# Design review: a minibinder for a Corynebacterium DUF349 protein

The binder covers a mostly helical surface of a DUF349 domain-containing protein from Corynebacterium. This surface runs from a cluster of basic side chains, across an exposed leucine and tryptophan, to a short loop.

Target sequence: MSTDPGTLKDTATRRRREALAQWQHIGAGASACALAKSGVSFPAAKLAEGRVAALGELLRALKKSGSDDPRDHLRETETLRDRWVAERDGGDAGRSRDWEAYRTGGAEELEELAALFAV

Starting minibinder, 69 residues: SVIDAAKEFVKSIDDDFSKNFAKSILKKLIIERKDFVEDEGMSEEKWEEVGAQRFAFGVNDYKKAKAAQ

The two are predicted to dock like this:
């Protein structure tokens, strides 16, 4: 049962899989009827999708850097967090509930991950 | 496979805007397959299940974009 809290990279990998499972579950539960109605809003699914997307960007960035230094990993997370937060807060009055949920999901995920591994 | 289905979707489209949107769906599926299968060890069977949902959601996004024109 007890494991090390792990690295940021391992945590991001695990949380991405969890977010993907959540997204799949929500989408499967709504897919037939809701998708037939073209344009249906899926805020809960989009929030989970945002988590998957943000963690994917992070993991690909970490792979590209090739660094195993935890300080580099945290710095990348904070950089991506700031970008996702800025996009969430950009204030486009025409944004849909889906777009808002998507950006919130990614921003909150990166905020949580950065906070977990800060200090 | 879901990647083959997305390729056929792209091929079925004639106009540039719609085709570029469809290509973006395909590109995202290719990237995600690489992430999950090649880097994270997801089975091909599980990827086909996940990918089919990703493709369906992508097509829904495409329909939303078309309706907004």
């Amino acid at each position: 049962m007890s494991t090390d809290p792990g690295t940021l990279k391992d945590t991001a990998t695990r949380r991405r899989r969890e977010a993907l499972a959540q997204w799949q579950h929500i989408g499967a539960g709504a897919s037939a009827c809701a998708l037939a109605k073209s344009g249906v809003s899926f805020p809960a699914a989009k929030l989970a999708e945002g988590r998957v997307a943000a963690l994917g960007e992070l993991l690909r960035a970490l792979k590209k850097s090739g660094s195993d230094d935890p300080r580099d990993h945290l710095r990348e997370t904070e950089t991506l967090r700031d970008r996702w937060v800025a996009e969430r807060d950009g204030g486009d009055a025409g944004r849909s509930r889906d777009w808002e949920a998507y950006r919130t999901g990614g921003a909150e995920e990166l905020e949580e991950l950065a906070a977990l591994f800060a200090v | 496979s879901v990647i083959d289905a997305a390729k056929e979707f792209v091929k079925s489209i004639d106009d540039d805007f719609s085709k570029n949107f469809a290509k973006s769906i395909l590109k995202k599926l290719i990237i995600e397959r690489k992430d999950f299968v090649e880097d994270e060890g997801m089975s091909e069977e599980k990827w086909e299940e996940v990918g089919a949902q990703r493709f369906a959601f992508g097509v829904n996004d495409y329909k939303k974009a078309k309706a907004a024109q």

All structures here are models, and every binding outcome is predicted from them rather than measured. Each mutant is made from the best binder so far, called the template, and compared with it.

## 1. D39→Y

D39→Y leaves predicted binding about the same. On binder helix 2, the aspartate forms a salt bridge with target K63, whereas tyrosine rests against that lysine. The packing may offset the lost charge pair, though other salt bridges also rearrange. The template keeps D39.

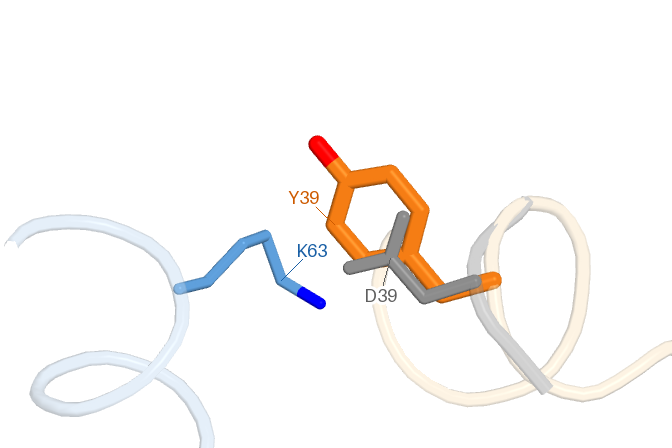
D39→Y beside target K63, with the old side chain gray, the new one orange and target residues blue. Only one of the repeated predictions is pictured each time, with dashes for its possible hydrogen bonds; the text goes by what most predictions agree on, which may be fewer bonds.

## 2. F57→N

F57→N is strongly disfavored by the calculation. The phenylalanine, on binder helix 3, nestles among target W23, F42 and A45, and with asparagine the binder cannot be placed reliably. A small polar amide is probably a poor partner for this hydrophobic patch, and F57 stays.

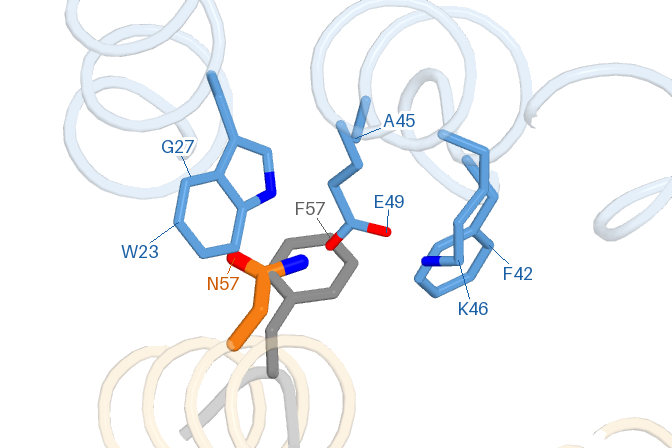
F57→N with target W23, F42, A45 and their neighbors.

## 3. K64→S

Predicted affinity hardly moves with K64→S. Near the end of binder helix 3, lysine lies against target G39 and pairs with target D98, while serine only grazes the glycine. The salt bridge therefore seems dispensable. The template is unchanged.

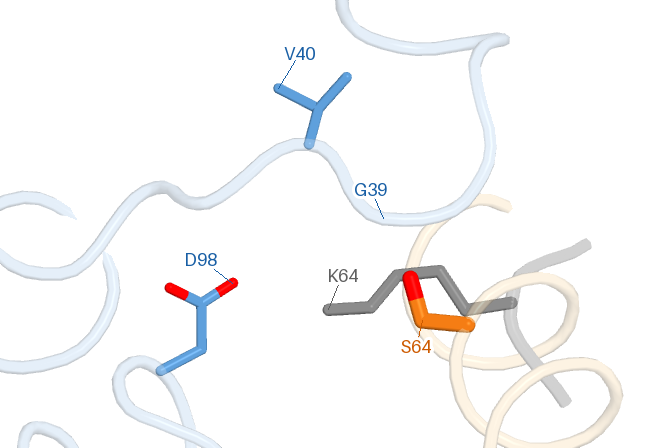
K64→S near target G39, V40 and D98.

## 4. F36→L

With F36→L, predicted binding is weaker. The ring on binder helix 2 touches target R16, R17 and L20, but leucine reaches only L20. A broad aromatic face probably covers the arginine side chains better, and F36 is retained.

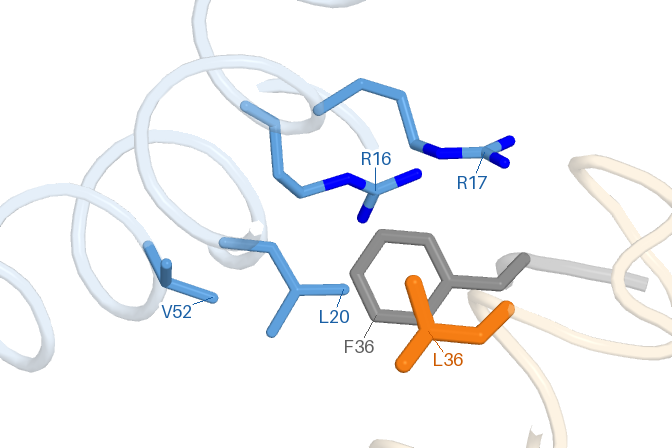
F36→L among target R16, R17, L20 and V52.

## 5. K64→M

K64→M is predicted to stabilize the complex greatly. Methionine gives up the salt bridge to target D98 but extends along the target loop, adding V40 and S41 to the G39 contact. Binder D61 also meets target W99, but it does so in the neutral serine mutant too, so the flexible nonpolar chain's fit to the loop is the likelier cause. This mutant becomes the template.

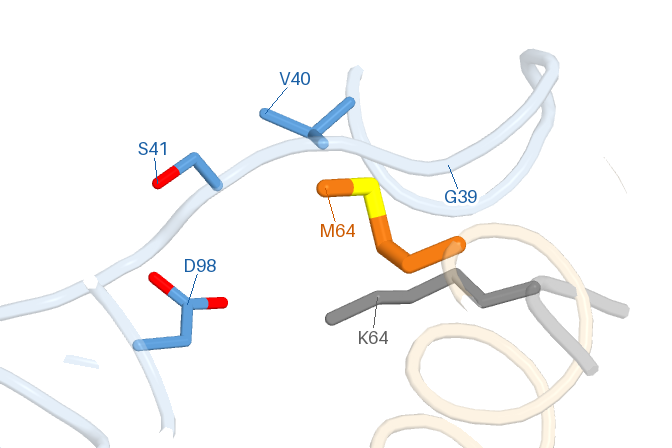
K64→M with target G39, V40, S41 and D98.

## 6. D35→L

Predicted affinity falls sharply with D35→L. The aspartate on binder helix 2 forms salt bridges with target R16 and R60, and the leucine mutant finds no dependable docking position. Removing the negative charge between these arginines likely removes an anchor. D35 stays.

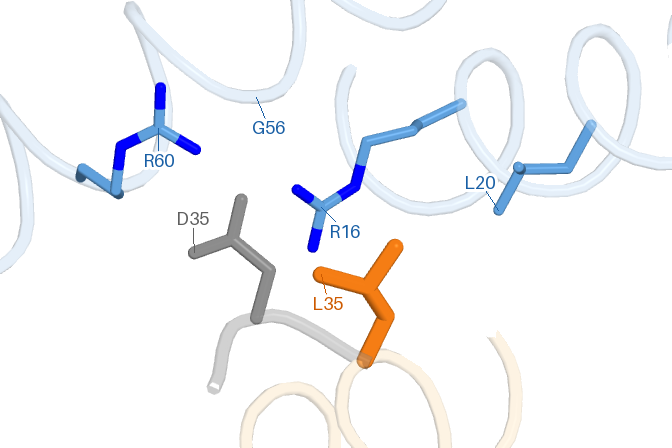
D35→L with target R16, L20, G56 and R60.

## 7. M64→F

M64→F makes predicted binding much weaker. Phenylalanine keeps the contact with target G39 but loses V40 and S41. Hydrophobicity alone seems insufficient, perhaps because a rigid ring cannot follow the loop as methionine does. The template retains M64.

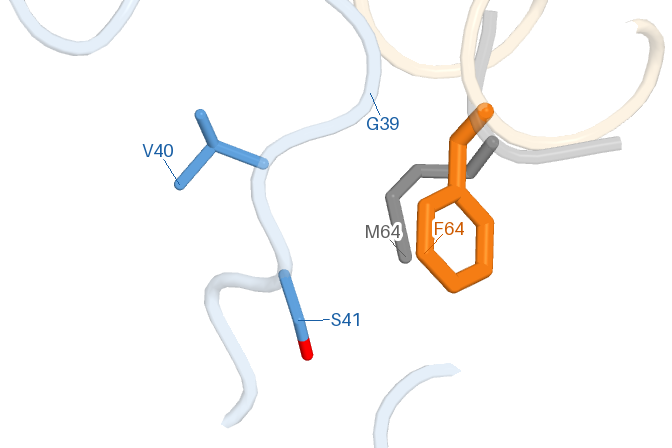
M64→F beside target G39, V40 and S41.

## 8. K63→N

The calculation is essentially indifferent to K63→N. This lysine on binder helix 3 hydrogen-bonds to the backbone of target K37 and touches target G39. Asparagine bonds to the backbone of target A36 instead, apparently an even trade. It is not carried forward.

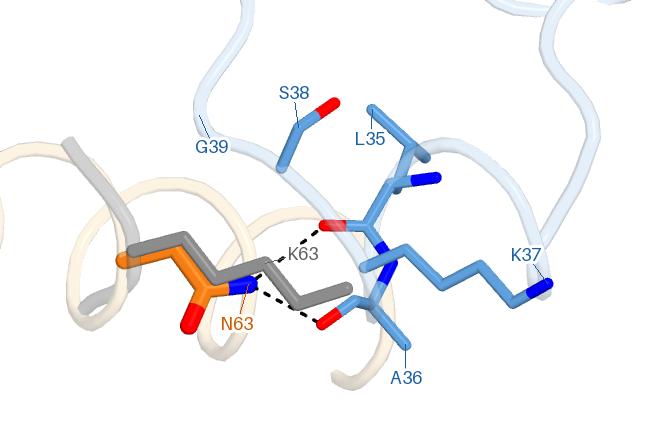
Binder K63→N alongside target L35 through G39.

## 9. E40→H

E40→H is predicted to destabilize the complex severely. The glutamate on binder helix 2 pairs with target R16 and R17, while histidine leaves the binder's placement uncertain. A shorter, mostly neutral ring presumably cannot replace those charge pairs, and E40 remains.

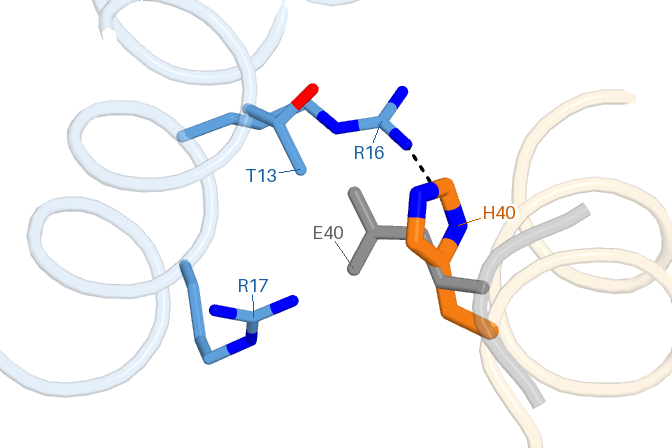
E40→H near target T13, R16 and R17.

## 10. I31→Y

The calculation heavily disfavors I31→Y. Isoleucine on binder helix 2 sits against target R60, which tyrosine scarcely brushes, and binder D35 loses its packing on the same arginine. The larger ring may disturb the fit around it. I31 is kept.

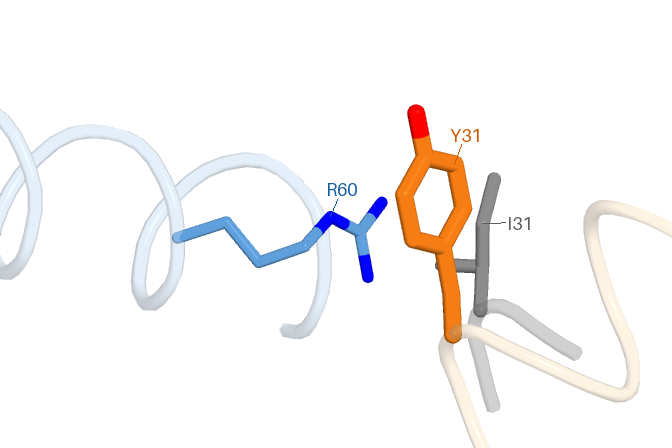
I31→Y beside target R60.

## 11. E40→M

Predicted affinity falls with E40→M. Methionine still lies against target R16 and R17 but cannot form salt bridges. Nearby contacts shift too, with binder D35 and F36 no longer packing against target R16. The retained contact may explain why methionine costs less than histidine, but the template keeps glutamate.

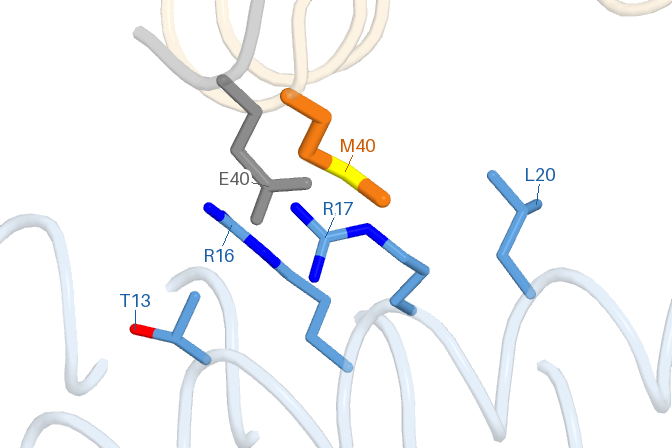
E40→M with target T13, R16, R17 and L20.

## 12. D35→Q

Predicted binding is far weaker with D35→Q. The salt bridges to target R16 and R60 vanish, glutamine finds no consistent partner, and the binder shifts position. Since polar and nonpolar replacements both fare badly, the charge is probably what matters. D35 again stays.

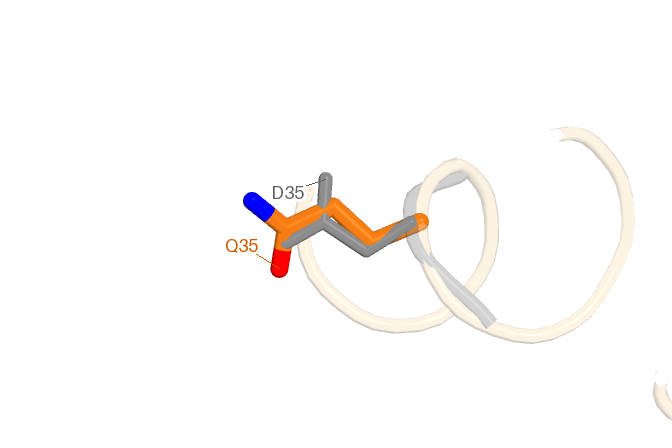
D35→Q with the old binder laid onto the new pose and no target residue close enough to draw.

## 13. I31→Q

I31→Q is disfavored by the calculation. Glutamine maintains contact with target R60, but binder D35 loses its packing there, as it does with tyrosine. The compact, branched isoleucine may help seat the arginine against the aspartate, and it is retained.

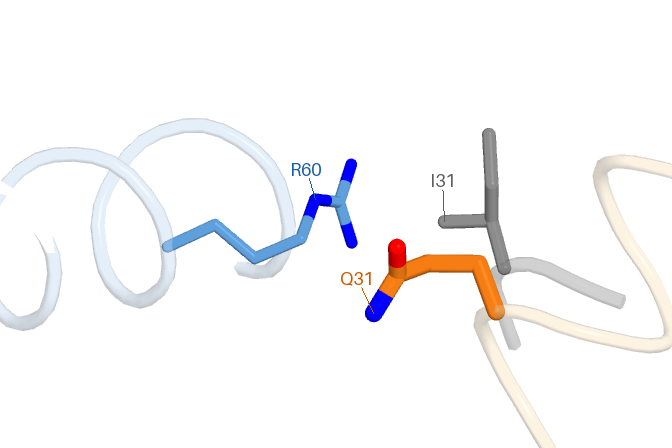
I31→Q next to target R60.

## 14. R54→F

Predicted affinity rises with R54→F. In the template, this arginine on binder helix 3 leans on target W23, whereas phenylalanine covers both W23 and L20. A nonpolar ring plausibly suits that patch better. New contacts elsewhere may contribute: binder E32 pairs with target R16, binder Q53 bonds to the backbone of target W23, and binder F57 touches target A45. This mutant, which also carries M64, becomes the template.

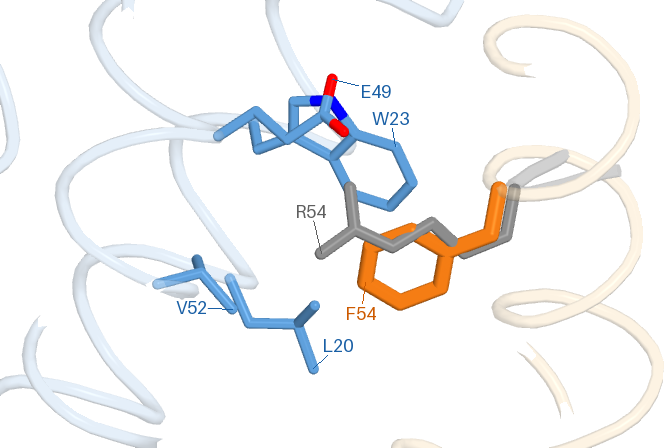
R54→F with target L20, W23, E49 and V52.

## 15. K63→N

On the template containing F54, K63→N weakens predicted binding. Here the lysine rests on target A36 and bonds to its backbone, while asparagine bonds to the backbone of target K37 and touches S38. Binder N60 trades target L35 for F42, and binder E32 loses its salt bridge to target R16. These changes may explain why a previously neutral substitution now has a cost. The binder keeps K63.

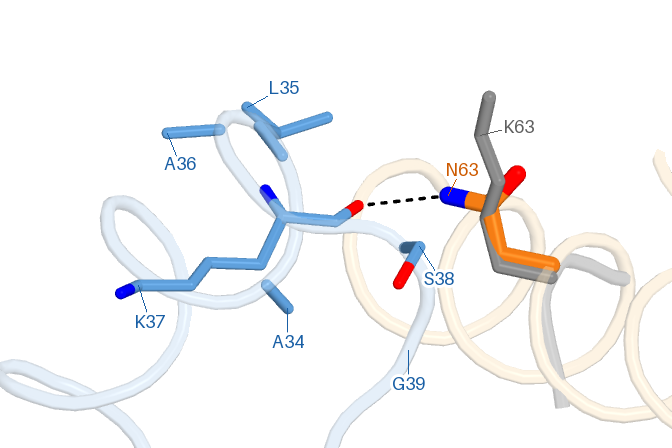
Binder K63→N alongside target A34 through G39.

## 16. K28→R

K28→R has little effect on predicted affinity. Either residue on binder helix 2 forms a salt bridge with target E49. Arginine adds packing against that glutamate but also approaches the positive charge of target K46, and the effects may cancel. K28 stays.

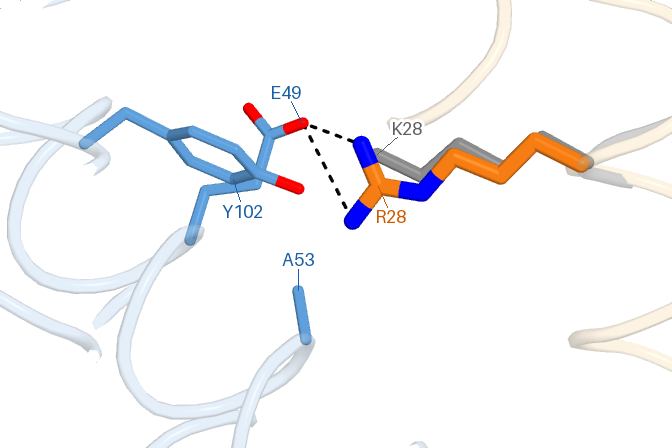
K28→R with target E49, A53 and Y102.

## 17. F57→I

Predicted binding holds roughly steady with F57→I. Phenylalanine contacts target W23, G27, F42 and A45, while isoleucine keeps only W23, and binder K63 gains a contact with target S38. The contacts do not readily explain this tolerance, though the contrast with asparagine suggests that nonpolar character matters more than the ring. The template is unchanged.

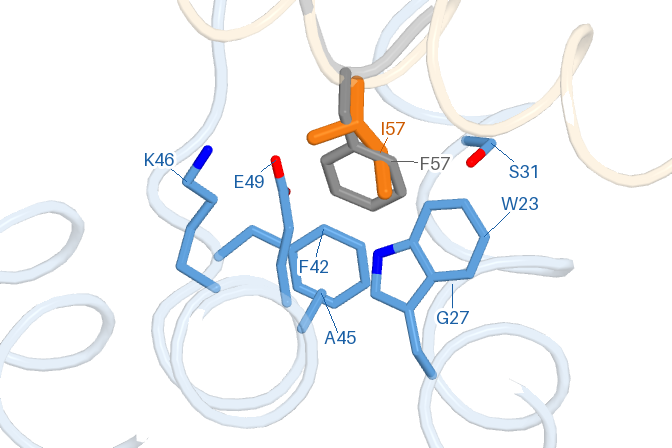
F57→I with target W23, G27, F42, A45 and nearby residues.

## 18. Q53→E

Q53→E is predicted to destabilize the complex substantially. Glutamine on binder helix 3 lies against target W23 and G27 and hydrogen-bonds to the W23 backbone. Glutamate still touches W23 but bonds to target Q24 instead, while binder K46 loses its own bond to Q24. The likely problem is that a carboxylate, unlike an amide, cannot donate a hydrogen bond to a backbone carbonyl. Q53 is retained.

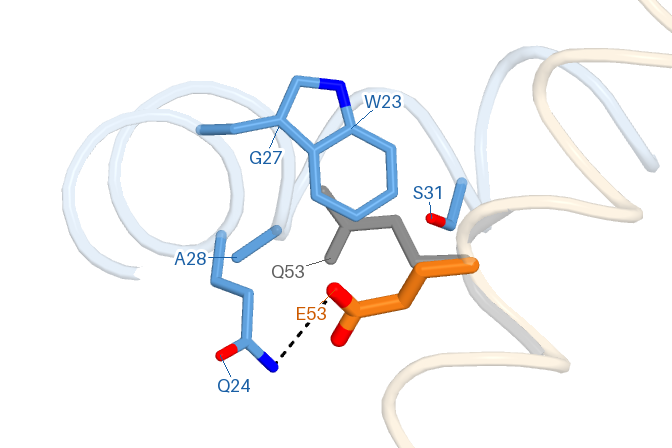
Q53→E with target W23, Q24, G27, A28 and S31.

## What this target wants from a binder

The best design is mutant 14, which carries K64→M and R54→F. Its predicted binding is much stronger than that of the starting design, and its interface is modelled with confidence.

Final sequence: SVIDAAKEFVKSIDDDFSKNFAKSILKKLIIERKDFVEDEGMSEEKWEEVGAQFFAFGVNDYKMAKAAQ

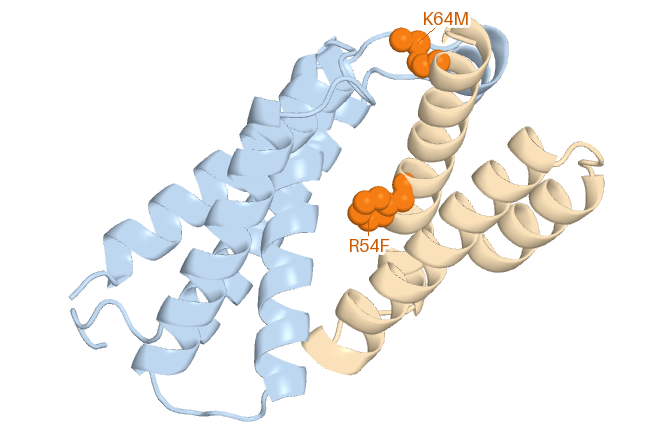
The final complex, with the target pale blue, the binder pale orange and the substituted side chains F54 and M64 as orange spheres.

On binder helix 2, the predictions favor acidic residues at positions 35 and 40, facing the cluster of target R16, R17 and R60. They also favor isoleucine at 31 and an aromatic ring at 36 to lie against those arginines. Binder position 39 tolerates tyrosine and position 28 tolerates arginine, without gain.

On binder helix 3, the predictions favor nonpolar side chains around target L20 and W23, with phenylalanine at 54 and either phenylalanine or isoleucine at 57. They prefer the amide of glutamine at 53, flexible methionine at 64 along the target loop and, in the best design, lysine at 63.

The calculations argue against neutralizing binder D35 or E40, shrinking F36, putting tyrosine or glutamine at 31, or placing an acid at 53, a small polar residue at 57 or a rigid ring at 64.